# Mutating a nanobody against a bacterial cytoplasmic protein

Target, a bacterial cytoplasmic protein: MNKIAFFAFKEEPMCFIHVLLNALDAAEKGLEVKVVLEGASTKLIPELFSEKSVLYNLFQKCLEKNLIAGVCKACAQKMGTLEVAKEKGLEILEDMYGHAGMANFIKKGYTIITL

Starting nanobody, numbered sequentially along the chain: QVQLQESGGGLVQAGGSLRLSCAASGNGIELGPVGWYRQAPGKERELVASINRKGFTYYADSVKGRFTISRDNAKNTVYLQMNSLKPEDTAVYYCAARVYYRDSSGYYDYDASDYWGQGTQVTVSS

Computed backbone of the complex, before any changes:
């Protein structure tokens, strides 16, 4: 088993930074890694593109490595960040009743880790 | 059944140019994000350039200003224009893409795993 999908739900930058760190570390060690922003973590979307944020550089590295699978449509809409997500080119996921589902990853052998 | 096919590799002198193509085949599919990766002998595979459905691009520092990625969604094809090639660009180049589906009811889905091409060799002689 060498596929991991991180589903990030929490809005706290201290929690989210560890999602990014673990994703980068796992990818560097040869795992196939994807990150999905869901729930309250979709509040962070504008901050992730701000050079002033402690999250910025790690997020850019994740984008450069193609680790960001996308963001939950309904969650980002609820948090008021969907239009920023679209403008910045993030993939918008809506396969589970307008939300980002885990099933497509499970069917492909990903281990799901929620943070 | 989705397949990706790279083409356009070959032998070129340093300073020269090549254009790689990555064509996707399959009924009812749409290309999502696409990345070009390369792997030289004895090295880890690295992402060289990527482009998403809205045209947002990323380039590795080693290729910025020399390589340009583009996409033609009508043809389900992505291109990598490689200019000012250097011997260190020698590698097998792979495309990888996420694939989206829509059924007759407009239902949206996607494959969580990327699809990979078989690779095309690029060799840059000094």
């Amino acid at each position: 088993m060498n596929k991991i999908a991180f589903f990030a739900f929490k809005e706290e930058p201290m929690c989210f930074i560890h999602v990014l760190l673990n994703a980068l570390d796992a990818a560097e060690k040869g795992l196939e890694v994807k990150v999905v922003l869901e729930g309250a973590s979709t509040k962070l979307i504008p901050e992730l593109f701000s050079e002033k944020s402690v999250l910025y550089n790690l997020f850019q590295k994740c984008l450069e490595k193609n680790l960001i699978a996308g963001v939950c449509k309904a969650c980002a809409q609820k948090m008021g960040t969907l239009e920023v997500a679209k403008e910045k080119g993030l993939e918008i996921l809506e396969d589970m009743y307008g939300h980002a589902g885990m099933a497509n990853f499970i069917k492909k052998g990903y281990t799901i880790i929620t943070l | 059944q989705v397949q990706l096919q790279e083409s356009g590799g070959g032998l070129v002198q340093a300073g020269g140019s090549l254009r790689l193509s990555c064509a996707a085949s399959g009924n009812g599919i749409e290309l999502g994000p696409v990345g070009w990766y390369r792997q030289a002998p004895g090295k880890e595979r690295e992402l060289v350039a990527s482009i998403n459905r809205k045209g947002f691009t990323y380039y590795a520092d080693s290729v910025k200003g020399r390589f340009t990625i583009s996409r033609d969604n009508a043809k389900n094809t992505v291109y990598l224009q490689m200019n000012s090639l250097k011997p260190e660009d020698t590698a097998v180049y792979y495309c990888a893409a996420r694939v989206y589906y829509r059924d007759s009811s407009g239902y949206y889905d996607y494959d969580a795993s990327d699809y990979w091409g078989q690779g095309t060799q690029v060799t840059v002689s000094s």

Every structure and outcome here is a computed prediction, not a laboratory measurement.

## Round 1: R53I and Y107N

Predicted binding after R53I and Y107N deteriorates sharply. In the starting design, our template, Arg53 in CDR2 only grazes target Glu91, and Tyr107 in CDR3 has no consistent partner. The variant cannot be placed reliably on the target, which these sparse contacts do not explain. Neither mutation is kept.

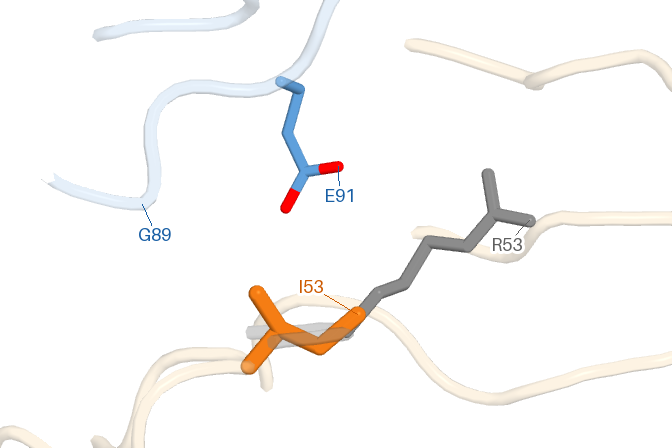
R53I near target Gly89 and Glu91, with the old side chain gray, the new one orange and target residues blue. Each close-up shows one of several predicted models, with close polar atoms joined by dashes; only those that persist from model to model count as bonds in the text.

## Round 2: P33K and D114Y

With P33K and D114Y, binding is expected to be severely compromised. The template's Pro33, in CDR1, rests against target Glu91, while Asp114, in CDR3, forms a salt bridge with target Lys34. Tyrosine cannot supply that negative charge, which may help explain why no convincing complex emerges, although P33K could also contribute. The template stands.

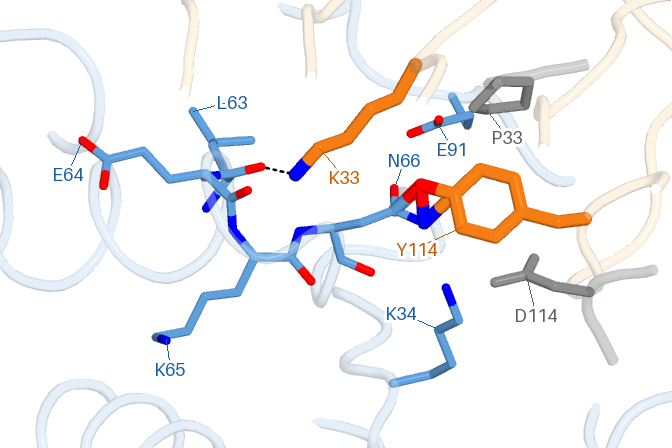
P33K and D114Y with target Lys34, Asn66 and Glu91.

## Round 3: R53H, F56D and A112L

The predicted effect of R53H, F56D and A112L is much weaker binding. Besides altering binder Arg53, they put a charge where Phe56 (CDR2) lies against target Lys88 and Gly89, and add bulk where Ala112 (CDR3) meets target Asn104, Phe105 and Lys108. Lost packing and crowding are both plausible, but the variant's placement is too uncertain to tell. All are discarded.

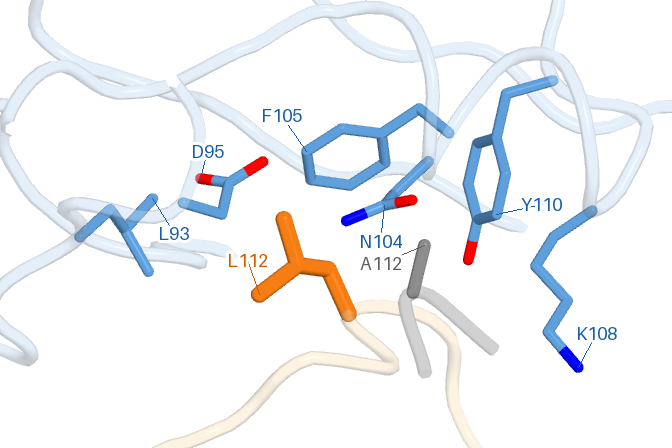
A112L beside target Asn104, Phe105 and Lys108.

## Round 4: F56V and Y110L

Modelled binding after F56V and Y110L falls steeply. The binder gives up two aromatic rings: Phe56, and CDR3's Tyr110, which covers target Leu93, Asp95 and Phe105. Smaller aliphatic side chains may fill these spaces poorly, though there is no dependable complex to inspect. The template is unchanged.

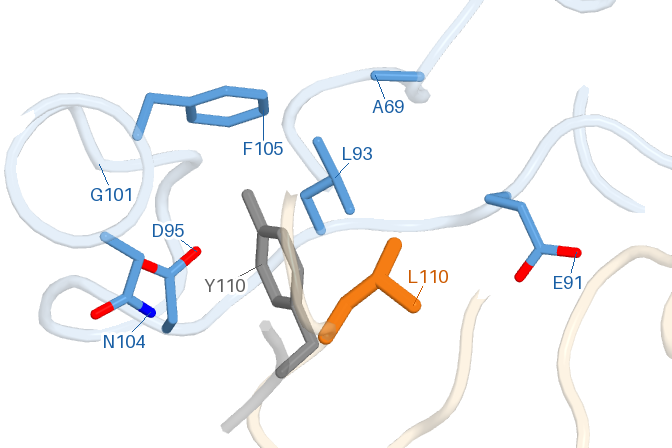
Y110L near target Leu93, Asp95 and Phe105.

## Round 5: P33L, K54E and A112P

With P33L, K54E and A112P, binding is expected to improve. Binder Leu33 makes a backbone hydrogen bond to target Glu91, plausibly through the amide hydrogen that proline lacks. In CDR2, Glu54 settles against target Lys86, which the like-charged lysine hardly reached. Binder Pro112 keeps alanine's contacts and adds the target's Tyr110, perhaps also stiffening CDR3.

Nearby, binder Asn52 trades its hydrogen bond to the target backbone at Gly89 for bonds at Lys86 and Leu90. No single mutation can take the credit, and all three enter the template.

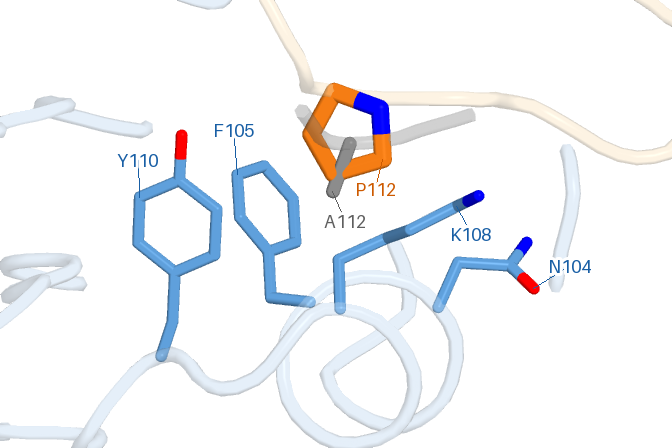
A112P among target Asn104, Phe105, Lys108 and Tyr110.

## Round 6: R53N and R98F

The computed effect of R53N and R98F is far weaker binding. While binder Arg53 only brushes target Glu91, Arg98 in CDR3 hydrogen-bonds to the target backbone at Asn66, Ile68 and Ala69. A phenyl ring cannot donate those bonds, so R98F is the likelier reason that no clear binding arrangement appears, though it is not tested alone. Both are dropped.

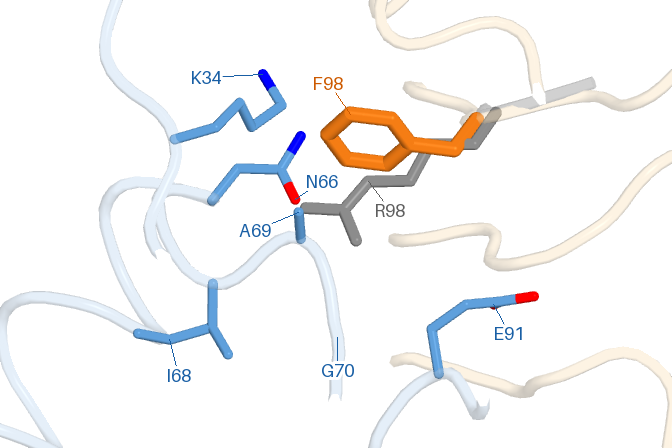
R98F laid onto the earlier design's pose, near target Asn66, Ile68 and Ala69.

## Round 7: D109T and Y110L

Predicted binding after D109T and Y110L deteriorates. In CDR3, Thr109 sits more closely against target Asn104 than aspartate did. Binder Leu110 still touches target Leu93 and makes a backbone hydrogen bond to Asn104, but loses tyrosine's contact with Phe105. That missing aromatic packing may matter, as may framework contacts lost with target Glu64 and Asn66. We keep the template.

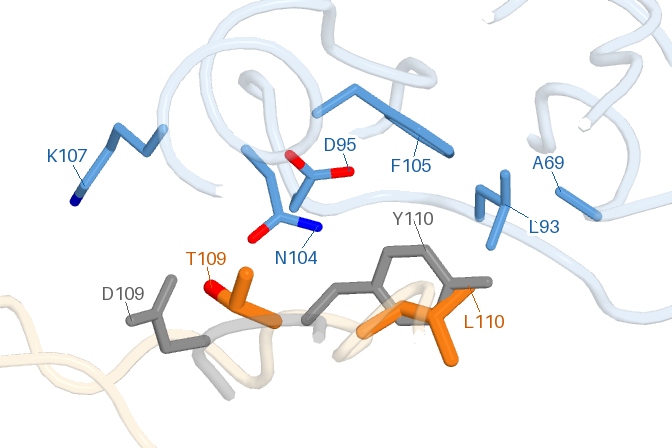
D109T and Y110L with target Leu93, Asn104 and Phe105.

## Round 8: F56L and Y100W

With F56L and Y100W, binding is predicted to suffer badly. Binder Phe56 spans target Lys86 and Glu87 in the template, whereas leucine reaches only Lys86. In CDR3, Trp100 preserves tyrosine's hydrogen bond to target Glu91 but shifts its packing to Asp95. This round alone cannot separate the two effects, and the pair is rejected.

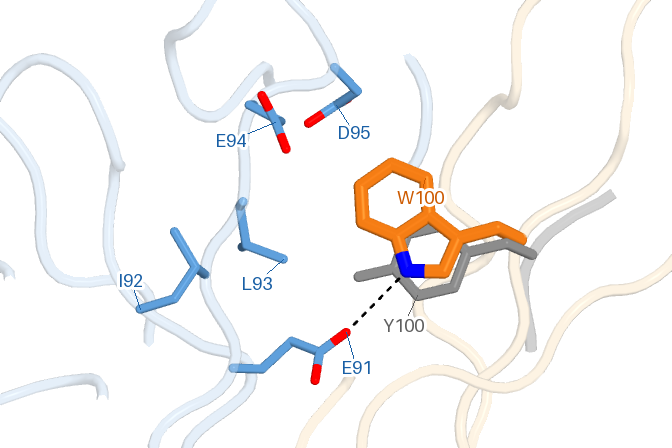
Y100W alongside target Glu91, Leu93 and Asp95.

## Round 9: Y100W

The predicted effect of Y100W alone is stronger binding. Binder Trp100 retains the hydrogen bond and packing with target Glu91 and extends onto Leu93. The indole probably suits this loop because it combines a hydrogen-bond donor with a broader nonpolar face. Binder Arg53 also gains a salt bridge to target Glu94.

Y100W joins the template. Since the previous variant differs only by F56L, its decline points to the loss of the Phe56 ring.

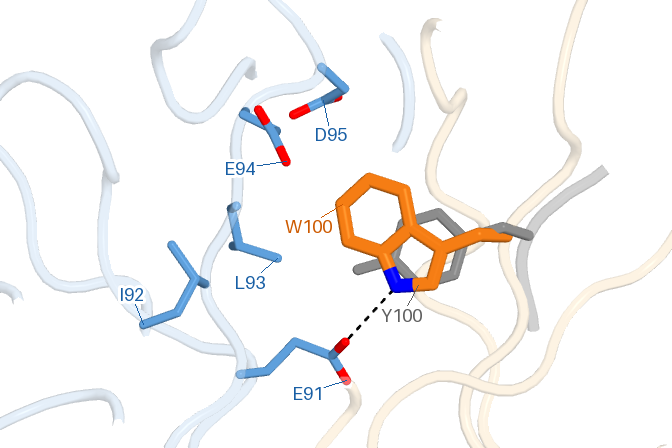
Y100W beside the target stretch from Glu91 to Asp95.

## Round 10: Y58F and P112F

Computed binding after Y58F and P112F deteriorates greatly. Neither ring at CDR2 position 58 holds a lasting target contact. Binder Phe112 meets target Leu93 and Phe105 but surrenders proline's packing with Asn104, Lys108 and Tyr110, along with a backbone hydrogen bond to Lys34. The large ring may not fit where proline does. Neither mutation is carried forward.

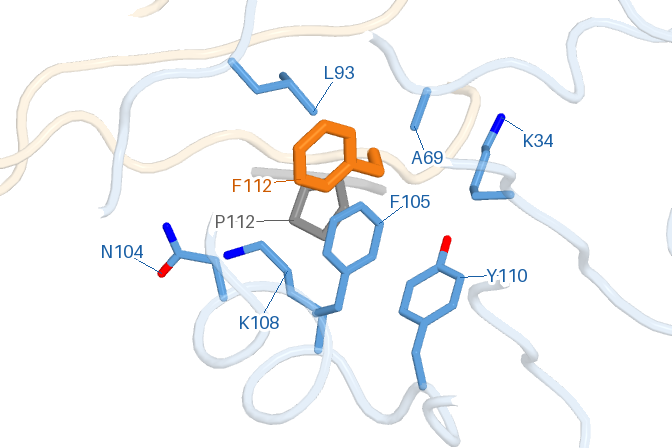
P112F with target Leu93, Phe105 and Lys108.

## Round 11: L33I, N52S and Y110K

With L33I, N52S and Y110K, binding is expected to be heavily compromised. On the binder, Ile33 branches close to a backbone that bonds to target Glu91, Ser52 may be too short for asparagine's hydrogen bonds, and Lys110 brings charge to a position facing nonpolar target Leu93 and Phe105. Without a trustworthy complex, these remain possibilities. The template stays.

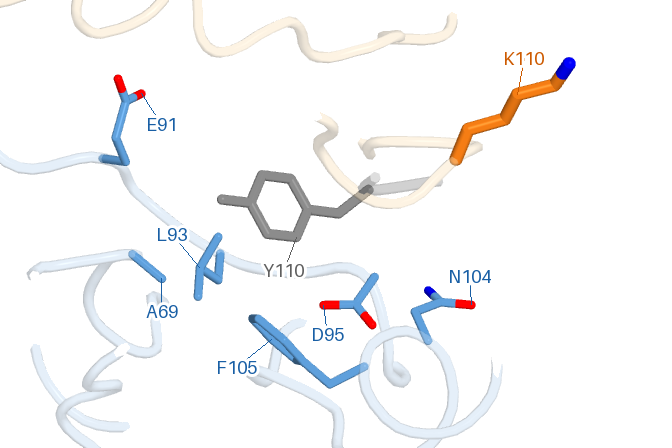
Y110K near target Leu93, Asp95 and Phe105.

## Round 12: L33Y

The modelled effect of L33Y is weaker binding. Binder Tyr33 keeps both the backbone hydrogen bond and the packing with target Glu91. However, binder Trp100 stops packing against that glutamate, and Arg53 loses its salt bridge to target Glu94. The bulkier side chain seems to disturb its neighbours, and Leu33 is retained.

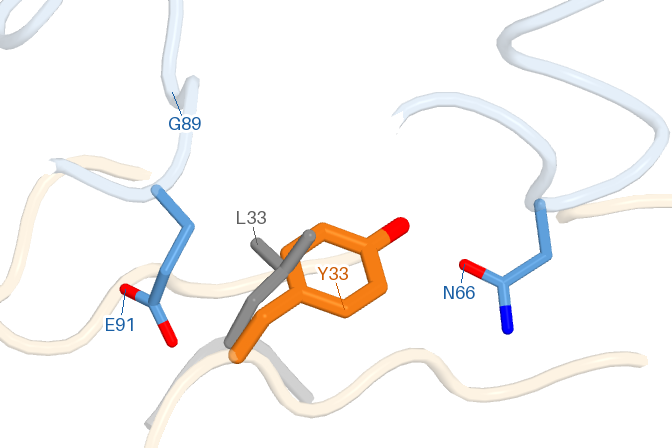
L33Y with target Asn66, Gly89 and Glu91.

## Round 13: R53Y, F56W and R98K

Predicted binding after R53Y, F56W and R98K drops sharply. Binder Tyr53 cannot form a salt bridge with target Glu94, and Trp56 enlarges the ring facing target Lys86 and Glu87. Binder Lys98 keeps the charge but lacks arginine's broad array of hydrogen-bond donors. Any of these could explain why the variant finds no reliable position, and none is adopted.

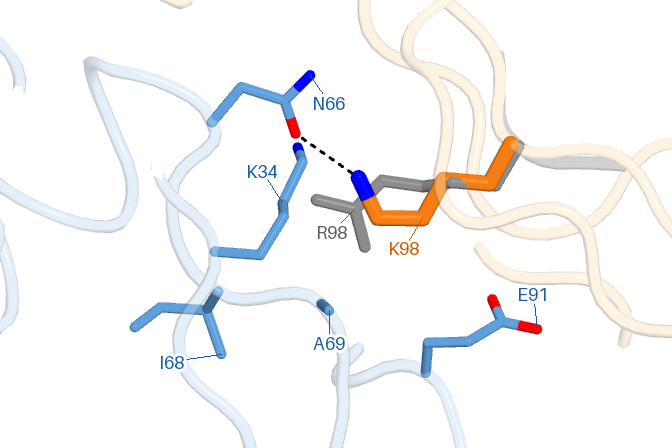
R98K near target Asn66, Ile68 and Ala69.

## Round 14: R53H

With R53H, binding is expected to be compromised. The shorter, mostly neutral histidine loses the salt bridge to target Glu94 and merely skims Glu91, where binder Trp100 also loses packing. This single mutation suggests that Arg53, peripheral at first, now contributes to the interface. It stays in the template.

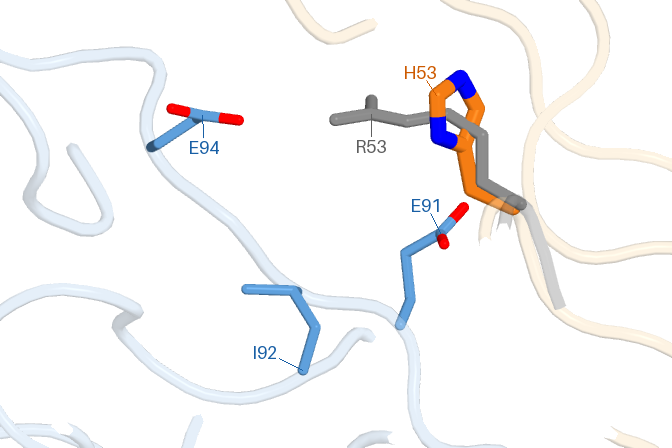
R53H beside target Glu91, Ile92 and Glu94.

## Round 15: Y58N and Y110F

The predicted effect of Y58N and Y110F is stronger binding. Binder Asn58 hydrogen-bonds to the backbone of target Lys88, whereas tyrosine had no stable partner. Binder Phe110 preserves the packing with target Glu91, Leu93, Asp95 and Phe105 and the backbone bond to Asn104, so the hydroxyl appears dispensable. The new hydrogen bond may explain the gain, but neither mutation is isolated. Both enter the template.

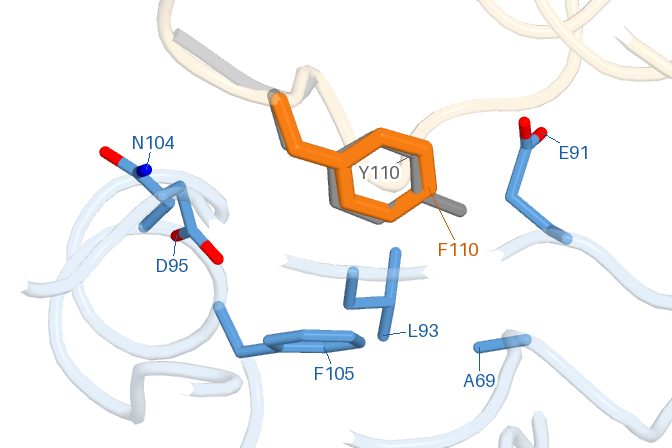
Y110F among target Leu93, Asp95, Asn104 and Phe105.

## Round 16: L33V, E54D and D111H

Modelled binding after L33V, E54D and D111H deteriorates severely. Binder Val33 maintains the contacts with target Glu91, but the shorter Asp54 scarcely reaches target Lys86. In CDR3, His111 leans on target Lys108 without aspartate's salt bridge. Poorer pairing with these lysines is a plausible cause, although binder Asn52 and Phe110 also lose contacts. All three mutations are discarded.

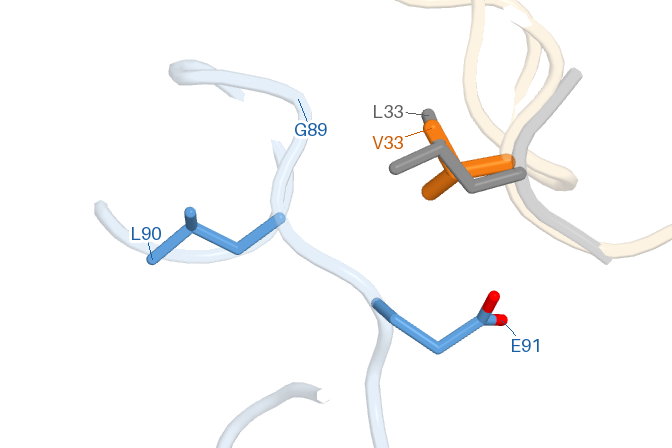
L33V near target Gly89, Leu90 and Glu91.

## The final design and what the target favors

The best design is the template from round 15, carrying P33L, K54E, Y58N, Y100W, Y110F and A112P. It is predicted to bind far better than the starting nanobody, with a confidently modelled interface.

Final sequence: QVQLQESGGGLVQAGGSLRLSCAASGNGIELGLVGWYRQAPGKERELVASINREGFTNYADSVKGRFTISRDNAKNTVYLQMNSLKPEDTAVYYCAARVWYRDSSGYYDFDPSDYWGQGTQVTVSS

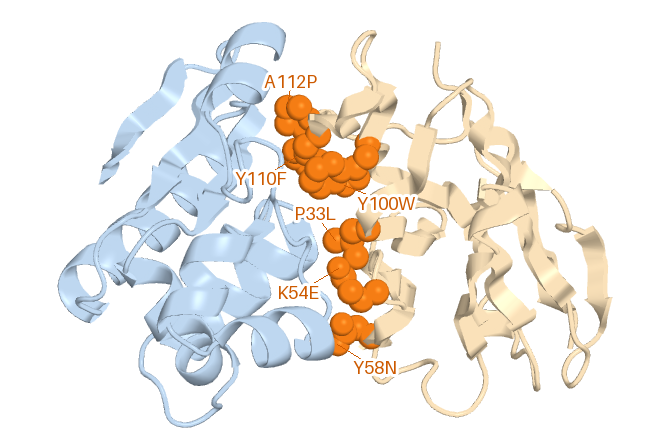
The whole final complex, with the target pale blue, the binder pale orange and side chains that differ from the start as orange spheres.

The predictions favor aromatic rings at three binder positions: Phe56 against target Lys86 and Glu87, Trp100 over target Leu93 and Asp95, and Phe110 across target Leu93 and Phe105. They also favor compact Pro112 beside the target helix bearing Asn104 and Lys108, and Leu33, whose backbone bonds to target Glu91.

Around this packing, the preferred design uses Asn52, Asn58 and Arg98 to hydrogen-bond to the target's backbone. It complements charges too: binder Arg53 faces target Glu94, while binder Glu54, Asp111 and Asp114 meet target Lys86, Lys108 and Lys34, respectively.

The clearest changes to avoid in the binder are tyrosine at 33, histidine at 53 and leucine at 56. More tentatively, because these mutations come in groups, the predictions disfavor nonaromatic residues at 110, bulk at 112, replacing Arg98 and removing the acids that pair with the target's lysines.